# Mutating a helical minibinder against TonB

The binding site on TonB, from Pseudomonadota, posed a problem of mixed chemistry. Its strands displayed a methionine and a proline among arginines and acidic residues, and a nearby loop added another arginine. A binder had to cover nonpolar surface while accommodating charges of both signs, which are costly to remove from water without a partner.

Target sequence: MASAQTQAATAPLIPARPVAGLASNAQPEYPELARRRREEGRVMVRVAVSADGLPGDVTVADSSGHPSLDQAAITAVRRWRFSPATQGGRPLPSIAEVPIRFHLE

Starting minibinder, 67 residues: SEELAQLAEQKFQIFLVMYRRYKQVAAKYGENSFEAKVAKLMEDMAFGVYEKAANELEAAVRREAQQ

Co-folded model of the target and the binder:
């Protein structure tokens, strides 16, 4: 019953998401000057994800308030791999938004 | 672990819902409105829950790789 309904053309869109546990998806290194200045914050990064799960354009959706942290987040996310968005099992290009938090201790 | 990965994914999607809701509420009522402050609190809570799940998954994956 459920499998026949999930094959319908109206299957829900499953959004793109980062692949868990990959070394390529490591969190960014804390920039040394930002650590010395005790700068903290969260960057929301917007990334174009291809149907193959590769990152394209990577931009800042919401800044941490500190350019060095924002840049570190972008640099890291450019190396990440994603599970692409799918609909009815078919991969699609999409936009993903990911949080990167910089916290000391 | 597949169970921890599913949990982390679930919490991540909840966080994104709350983040997008905060953005919509802040645009409609203003960032200093009562509505935006409530939405921001809900987003912050969801983010903390996601972070905890993500950290637990990473720890479990490292343990499995060492076995």
């Amino acid at each position: 019953m459920a499998s026949a309904q999930t094959q319908a053309a109206t299957a829900p869109l499953i959004p793109a998401r980062p692949v868990a546990g990959l070394a390529s998806n490591a969190q960014p290194e804390y920039p040394e000057l930002a650590r010395r200045r005790r700068e903290e914050g969260r960057v929301m990064v917007r990334v174009a994800v291809s149907a193959d799960g590769l990152p394209g354009d990577v931009t800042v959706a919401d800044s941490s308030g500190h350019p060095s942290l924002d840049q570190a987040a972008i640099t890291a996310v450019r190396r990440w791999r994603f599970s692409p968005a799918t609909q009815g099992g078919r991969p699609l290009p999409s936009i993903a938004e990911v949080p990167i938090r910089f916290h000391l201790e | 672990s597949e169970e921890l990965a599913q949990l982390a994914e679930q919490k991540f999607q909840i966080f994104l819902v709350m983040y997008r809701r905060y953005k919509q509420v802040a645009a409609k009522y203003g960032e200093n409105s009562f509505e935006a402050k409530v939405a921001k609190l809900m987003e912050d809570m969801a983010f903390g829950v996601y972070e905890k799940a993500a950290n637990e998954l990473e720890a479990a994956v490292r343990r499995e790789a060492q076995q």

All structures and binding outcomes here were computed, and none was tested by experiment.

The binder faced the target with two helices. Each design was made from the best one so far, called the parent, and compared with it. The starting sequence was the first parent.

## 1. E9R, F15L and E43R

Binder E9, on helix 1, formed a salt bridge with target R17, and binder E43, on helix 2, formed one with target R42. Both became arginine. Binder F15, which lay against target R42, M44 and P99, became leucine.

The modeling suggested that these mutations greatly loosened binding relative to the parent. No reliable binding pose emerged. The new arginines probably repelled those of the target, and leucine offered less surface than the ring, but the separate effects could not be resolved.

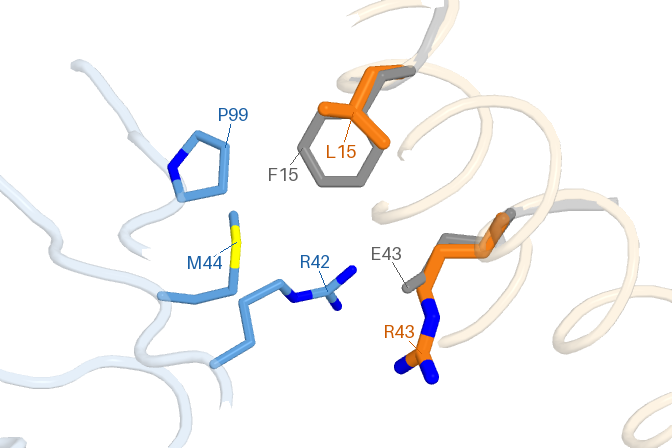
F15L and E43R near target R42, M44 and P99, with the variant laid onto the parent's pose, old side chains in gray, new ones in orange and target residues in blue. Dashes in these pictures mark polar contacts in a single prediction; only those that persist from model to model count as bonds in the text.

## 2. F12I and L16R

On helix 1, binder F12 rested on target P99, while L16 only grazed target E97. When F12I and L16R were made together, predicted binding fell sharply.

The variant could not be placed on the target with confidence. Arginine might have paired with target E97, but any such benefit was not enough. The branched isoleucine may have suited the helix poorly, or the long charged side chain may have crowded the interface.

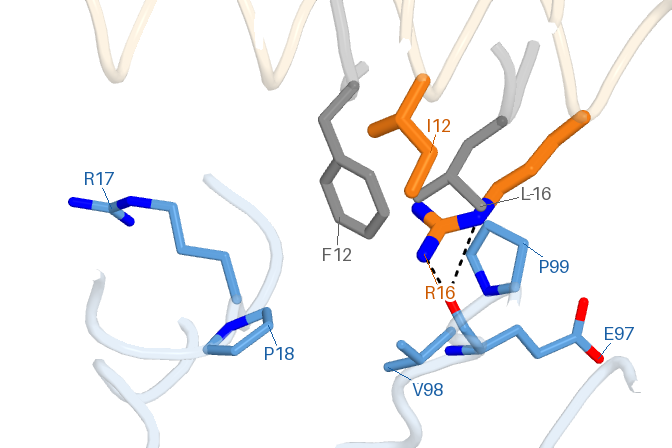
F12I and L16R beside target R17, P18, E97, V98 and P99.

## 3. F15L and E51K

F15L removed the binder ring that contacted target R42, M44 and P99. E51K reversed the charge of a helix 2 glutamate that lay along target R101 and formed a salt bridge with it. Against the parent, this variant lost heavily on predicted affinity.

Its position on the target was uncertain. Lysine likely turned an attraction into a repulsion. F15L had now appeared in two much weaker designs, but always alongside a charge reversal, so its own cost remained unknown.

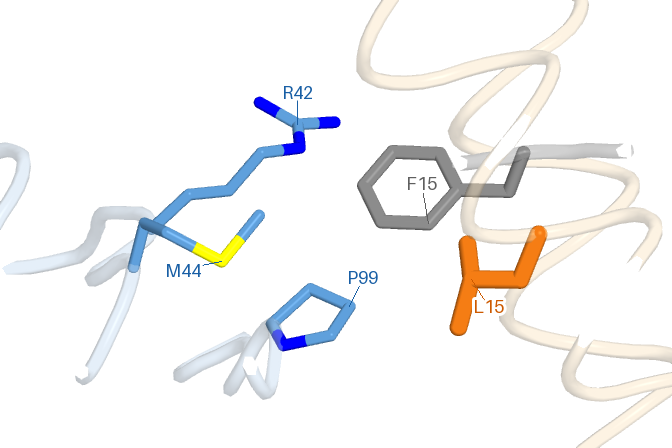
F15L with target R42, M44 and P99.

## 4. E9K and E43M

E9K put a positive charge on the binder's partner for target R17, and E43M made its partner for target R42 neutral. The pair yielded a binder expected to grip the target far less firmly than the parent.

No dependable complex was obtained. Every aromatic residue had been retained, which suggested that disturbing these acid–arginine pairs was enough to undermine the interface, although neither mutation was tested alone.

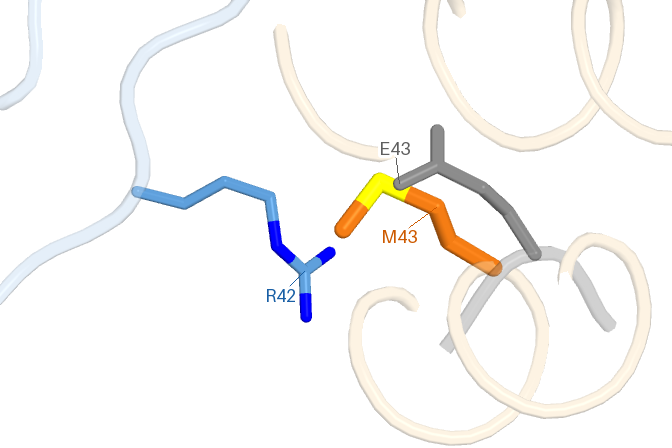
E43M next to target R42.

## 5. Y19H and K40W

Binder Y19 leaned on target M44 and D62 and hydrogen-bonded to the latter. Binder K40, on helix 2, sat close to the like charge of target R42. The models indicated that Y19H with K40W loosened binding by a wide margin.

The pose was too uncertain to assign new contacts. Histidine may have fallen short of the tyrosine's reach, or tryptophan may have been too bulky, outweighing any relief from removing the positive charge.

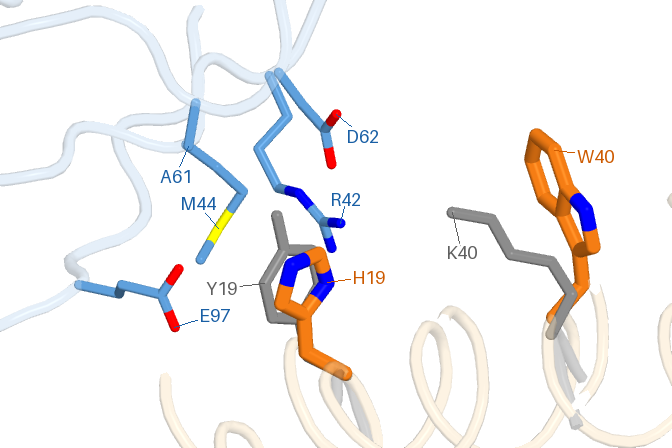
Y19H and K40W, laid onto the parent's pose, with target R42, M44, A61, D62 and E97.

## 6. Q6R

Binder Q6, near the start of helix 1, had no lasting contact with the target. With Q6R, computed binding stayed about where it was.

The arginine found no steady partner either. An added positive charge thus seemed tolerable outside the contact surface. The parent was kept.

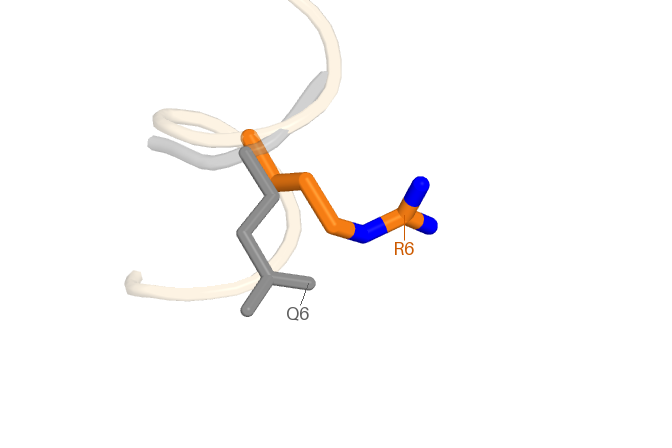
Q6R, with no target residue close enough to be drawn.

## 7. F34P

Binder F34 lay at the beginning of helix 2 and did not engage the target. The F34P variant roughly tied with the parent on predicted affinity and was not carried forward.

Proline also stayed out of the interface. It lacks the backbone NH needed for helical hydrogen bonding, but that matters little in a helix's first turn, which may explain the tolerance.

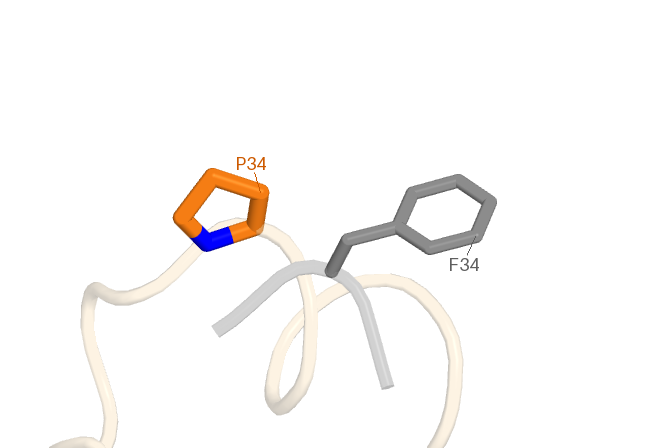
F34P, with no target residue within drawing range.

## 8. E31P

Binder E31 sat in the loop between the helices, without a consistent target contact. E31P gave a binder predicted to hold the target about as firmly as the parent.

The proline gained no contact. It can stiffen a loop, but any such effect brought no evident benefit, and the starting sequence remained the parent.

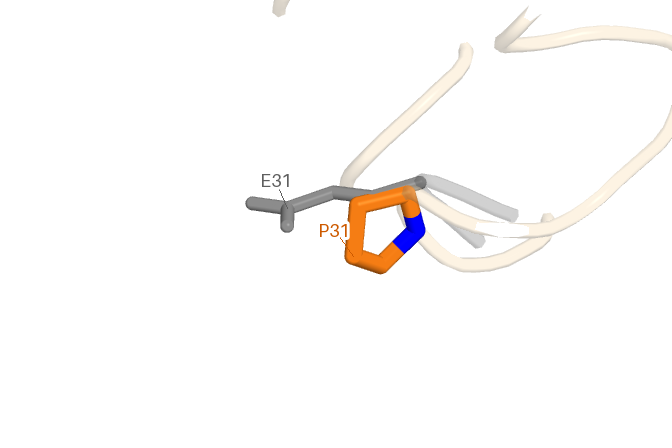
E31P, with no target residue near enough to show.

## 9. F47D

Binder F47, on helix 2, pressed against target R42, P99 and R101. The modeled complex suggested that F47D loosened binding compared with the parent.

The aspartate formed salt bridges with target R42 and R101 and still lay against R101. It lost target P99, which binder Y50 now touched. The new charge pairs apparently could not replace a broad ring that covered both the proline and the arginine side chains.

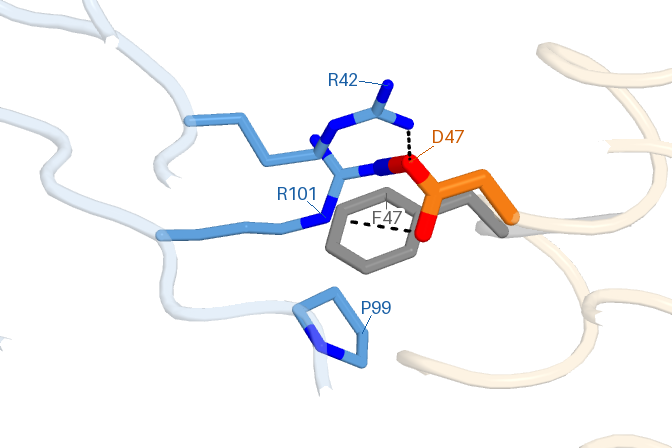
F47D among target R42, P99 and R101.

## 10. F47R

F47R replaced the same binder ring, again in contact with target R42, P99 and R101, with a positive side chain. With this mutation, predicted binding dropped steeply.

No trustworthy pose remained. Like aspartate, arginine gave up the aromatic packing, and it probably added repulsion from the flanking target arginines. That would account for the larger loss.

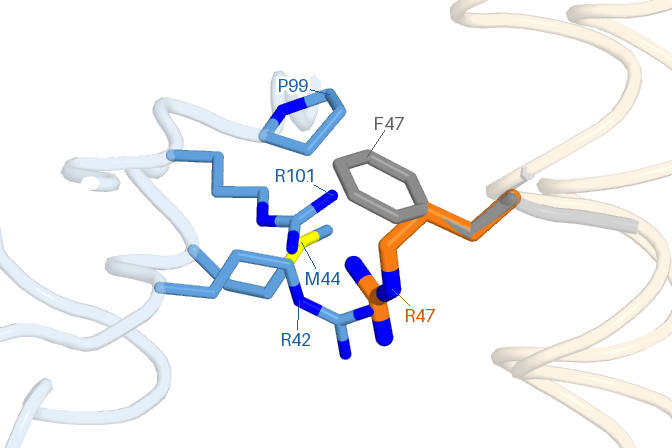
F47R, laid onto the parent's pose, with target R42, M44, P99 and R101.

## 11. F12A

F12A cut the helix 1 side chain that rested on target P99 back to a methyl group. Against the parent, this variant won on predicted affinity and became the new parent.

Alanine made no steady target contact, so the contacts did not explain the gain. Its strong helical preference may have helped. The ring at binder position 12 was evidently dispensable in this background.

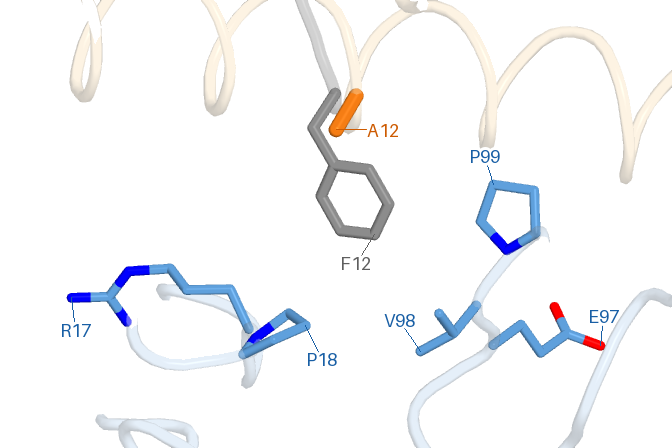
F12A near target R17, P18, E97, V98 and P99.

## 12. E43D and L57E

Both mutations lay on helix 2. E43D shortened the binder acid paired with target R42, and L57E replaced a leucine that only brushed target A20. They yielded a binder expected to grip more firmly than the parent, and both were carried forward with F12A.

Binder D43 kept the salt bridge to target R42, while E57 formed one with target R17 and settled against target A20. Elsewhere, binder K23 packed against target D62, binder Y50 met target P99, and binder E58 hydrogen-bonded to the backbone of target G21. Binder L16 lost its touch on target E97, and binder Y19 lost its hydrogen bond to target D62. Better engagement of the target loop was a plausible cause of the gain, but neither mutation was isolated.

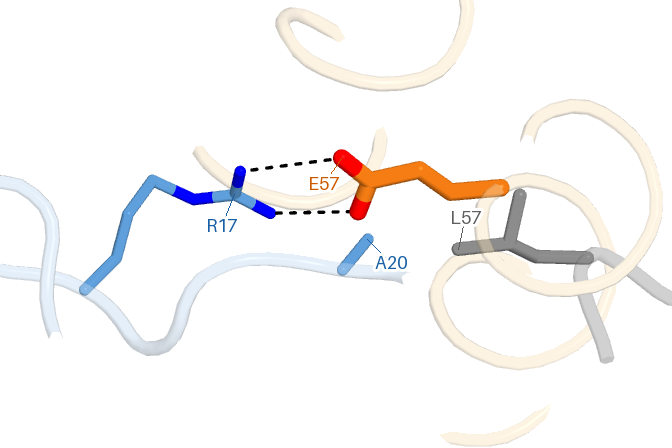
L57E beside target R17 and A20.

## 13. F15Y, F47Y and E57D

F15Y and F47Y added hydroxyls to binder rings that shared target R42 and P99, with F15 also touching target M44 and F47 target R101. E57D shortened the acid that reached target R17 and A20. The modeling pointed to much looser binding than the parent's.

The variant had no well-defined placement. The hydroxyls may have been crowded or buried without partners, and aspartate may have been too short to reach the loop. Each change looked conservative, and the loss could not be assigned among them.

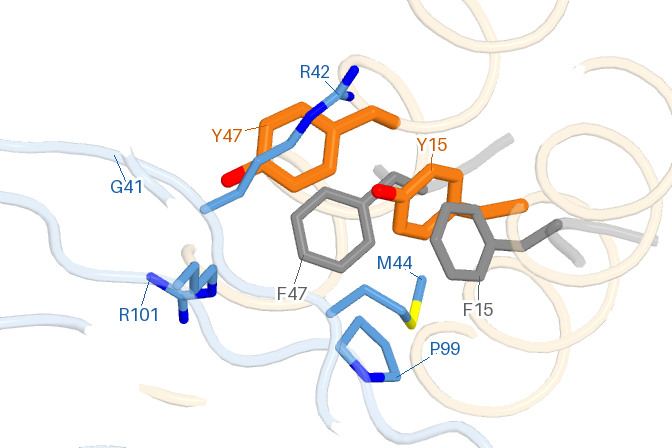
F15Y and F47Y with target G41, R42, M44, P99 and R101.

## 14. K28Q

Binder K28, near the end of helix 1, had no regular target partner. When K28Q was made, predicted binding was essentially unchanged.

Glutamine likewise made no lasting contact, suggesting that this charge mattered little to the interface. The mutation was not kept.

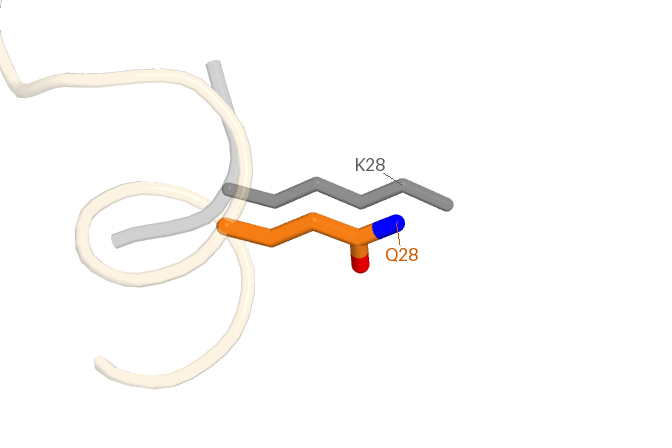
K28Q, with no target residue close enough to appear.

## 15. A12F, Y22H and L41R

A12F restored the original phenylalanine, alongside Y22H on helix 1 and L41R on helix 2. None of the outgoing binder residues touched the target steadily. The variant beat the parent on predicted affinity and replaced it.

Binder F12 again rested on target P99, while H22 and R41 made no stable target contact. Binder K40 no longer sat close to target R42, which may have eased repulsion. Since removing F12 had helped earlier, its return could not simply be credited. The other mutations or the changed background might have been responsible.

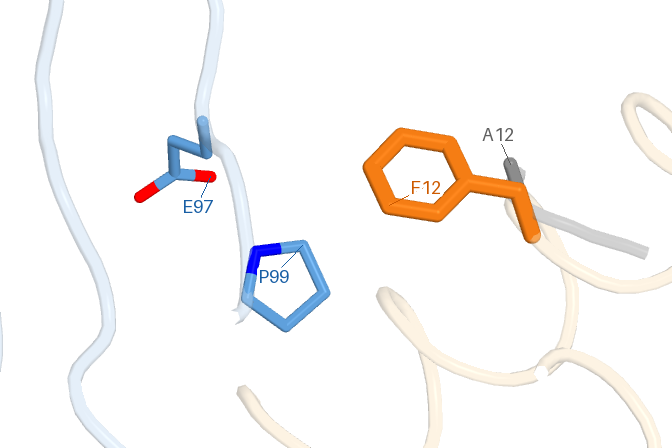
A12F near target E97 and P99.

## 16. F47T

F47T put a small polar side chain in place of the binder ring spanning target R42, P99 and R101. The resulting binder was predicted to grip less firmly than the parent and was set aside.

Threonine hydrogen-bonded to target R42 and touched P99, but lost R101. Helix 1 contacts also shifted. Binder E9 and F12 packed against target R17, and the backbone of binder A5 hydrogen-bonded to it, while F12 left target P99 and F15 left target R42. As with aspartate, new polar contacts seemed unable to compensate for the missing ring.

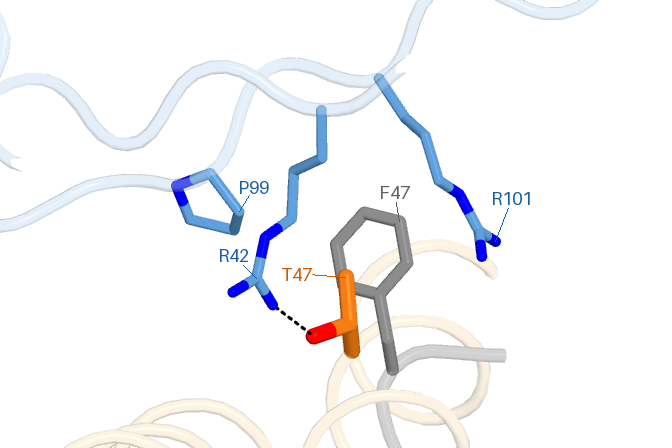
F47T among target R42, P99 and R101.

## The resulting binder

Design 15 was the best overall, with predicted binding far stronger than that of the start and a confidently modeled interface. It carried Y22H, L41R, E43D and L57E, position 12 having returned to phenylalanine.

Final sequence: SEELAQLAEQKFQIFLVMYRRHKQVAAKYGENSFEAKVAKRMDDMAFGVYEKAANEEEAAVRREAQQ

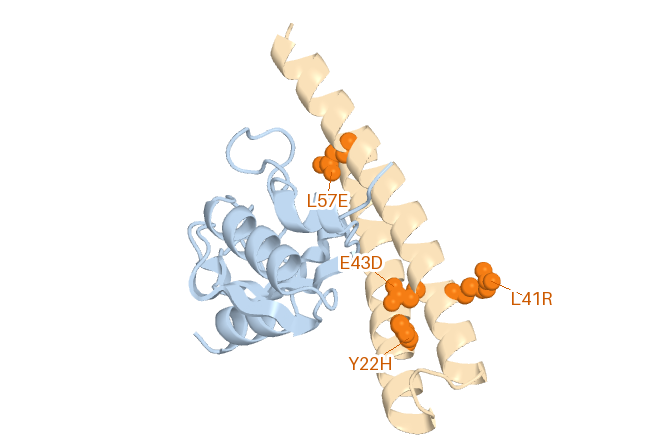
The whole final complex, with the target in pale blue, the binder in pale orange and the side chains that differ from the start as orange spheres.

## What the predictions favored

The predictions favored an aromatic center, with binder F15 and F47 over target R42 and P99, and binder Y19 against target M44 and D62. The evidence was clearest at position 47, where aspartate, threonine and arginine each fared worse than phenylalanine. Positions 15 and 19 were changed only in combinations, and position 12 accepted either alanine or phenylalanine.

Around that center, the favored designs met target arginines with binder acids: E9 and E57 for R17, aspartate or glutamate at 43 for R42, and E51 for R101. Binder R20 and K23, never mutated, paired with target E97 and D62. Binder E57, E58 and V61 extended the interface onto the target loop at A20 and G21.

Single mutations outside the interface made little difference. The predictions argued against trading the ring at 47 for polar contacts, and against combinations that shrank or hydroxylated the central rings or placed positive side chains opposite the target's arginines.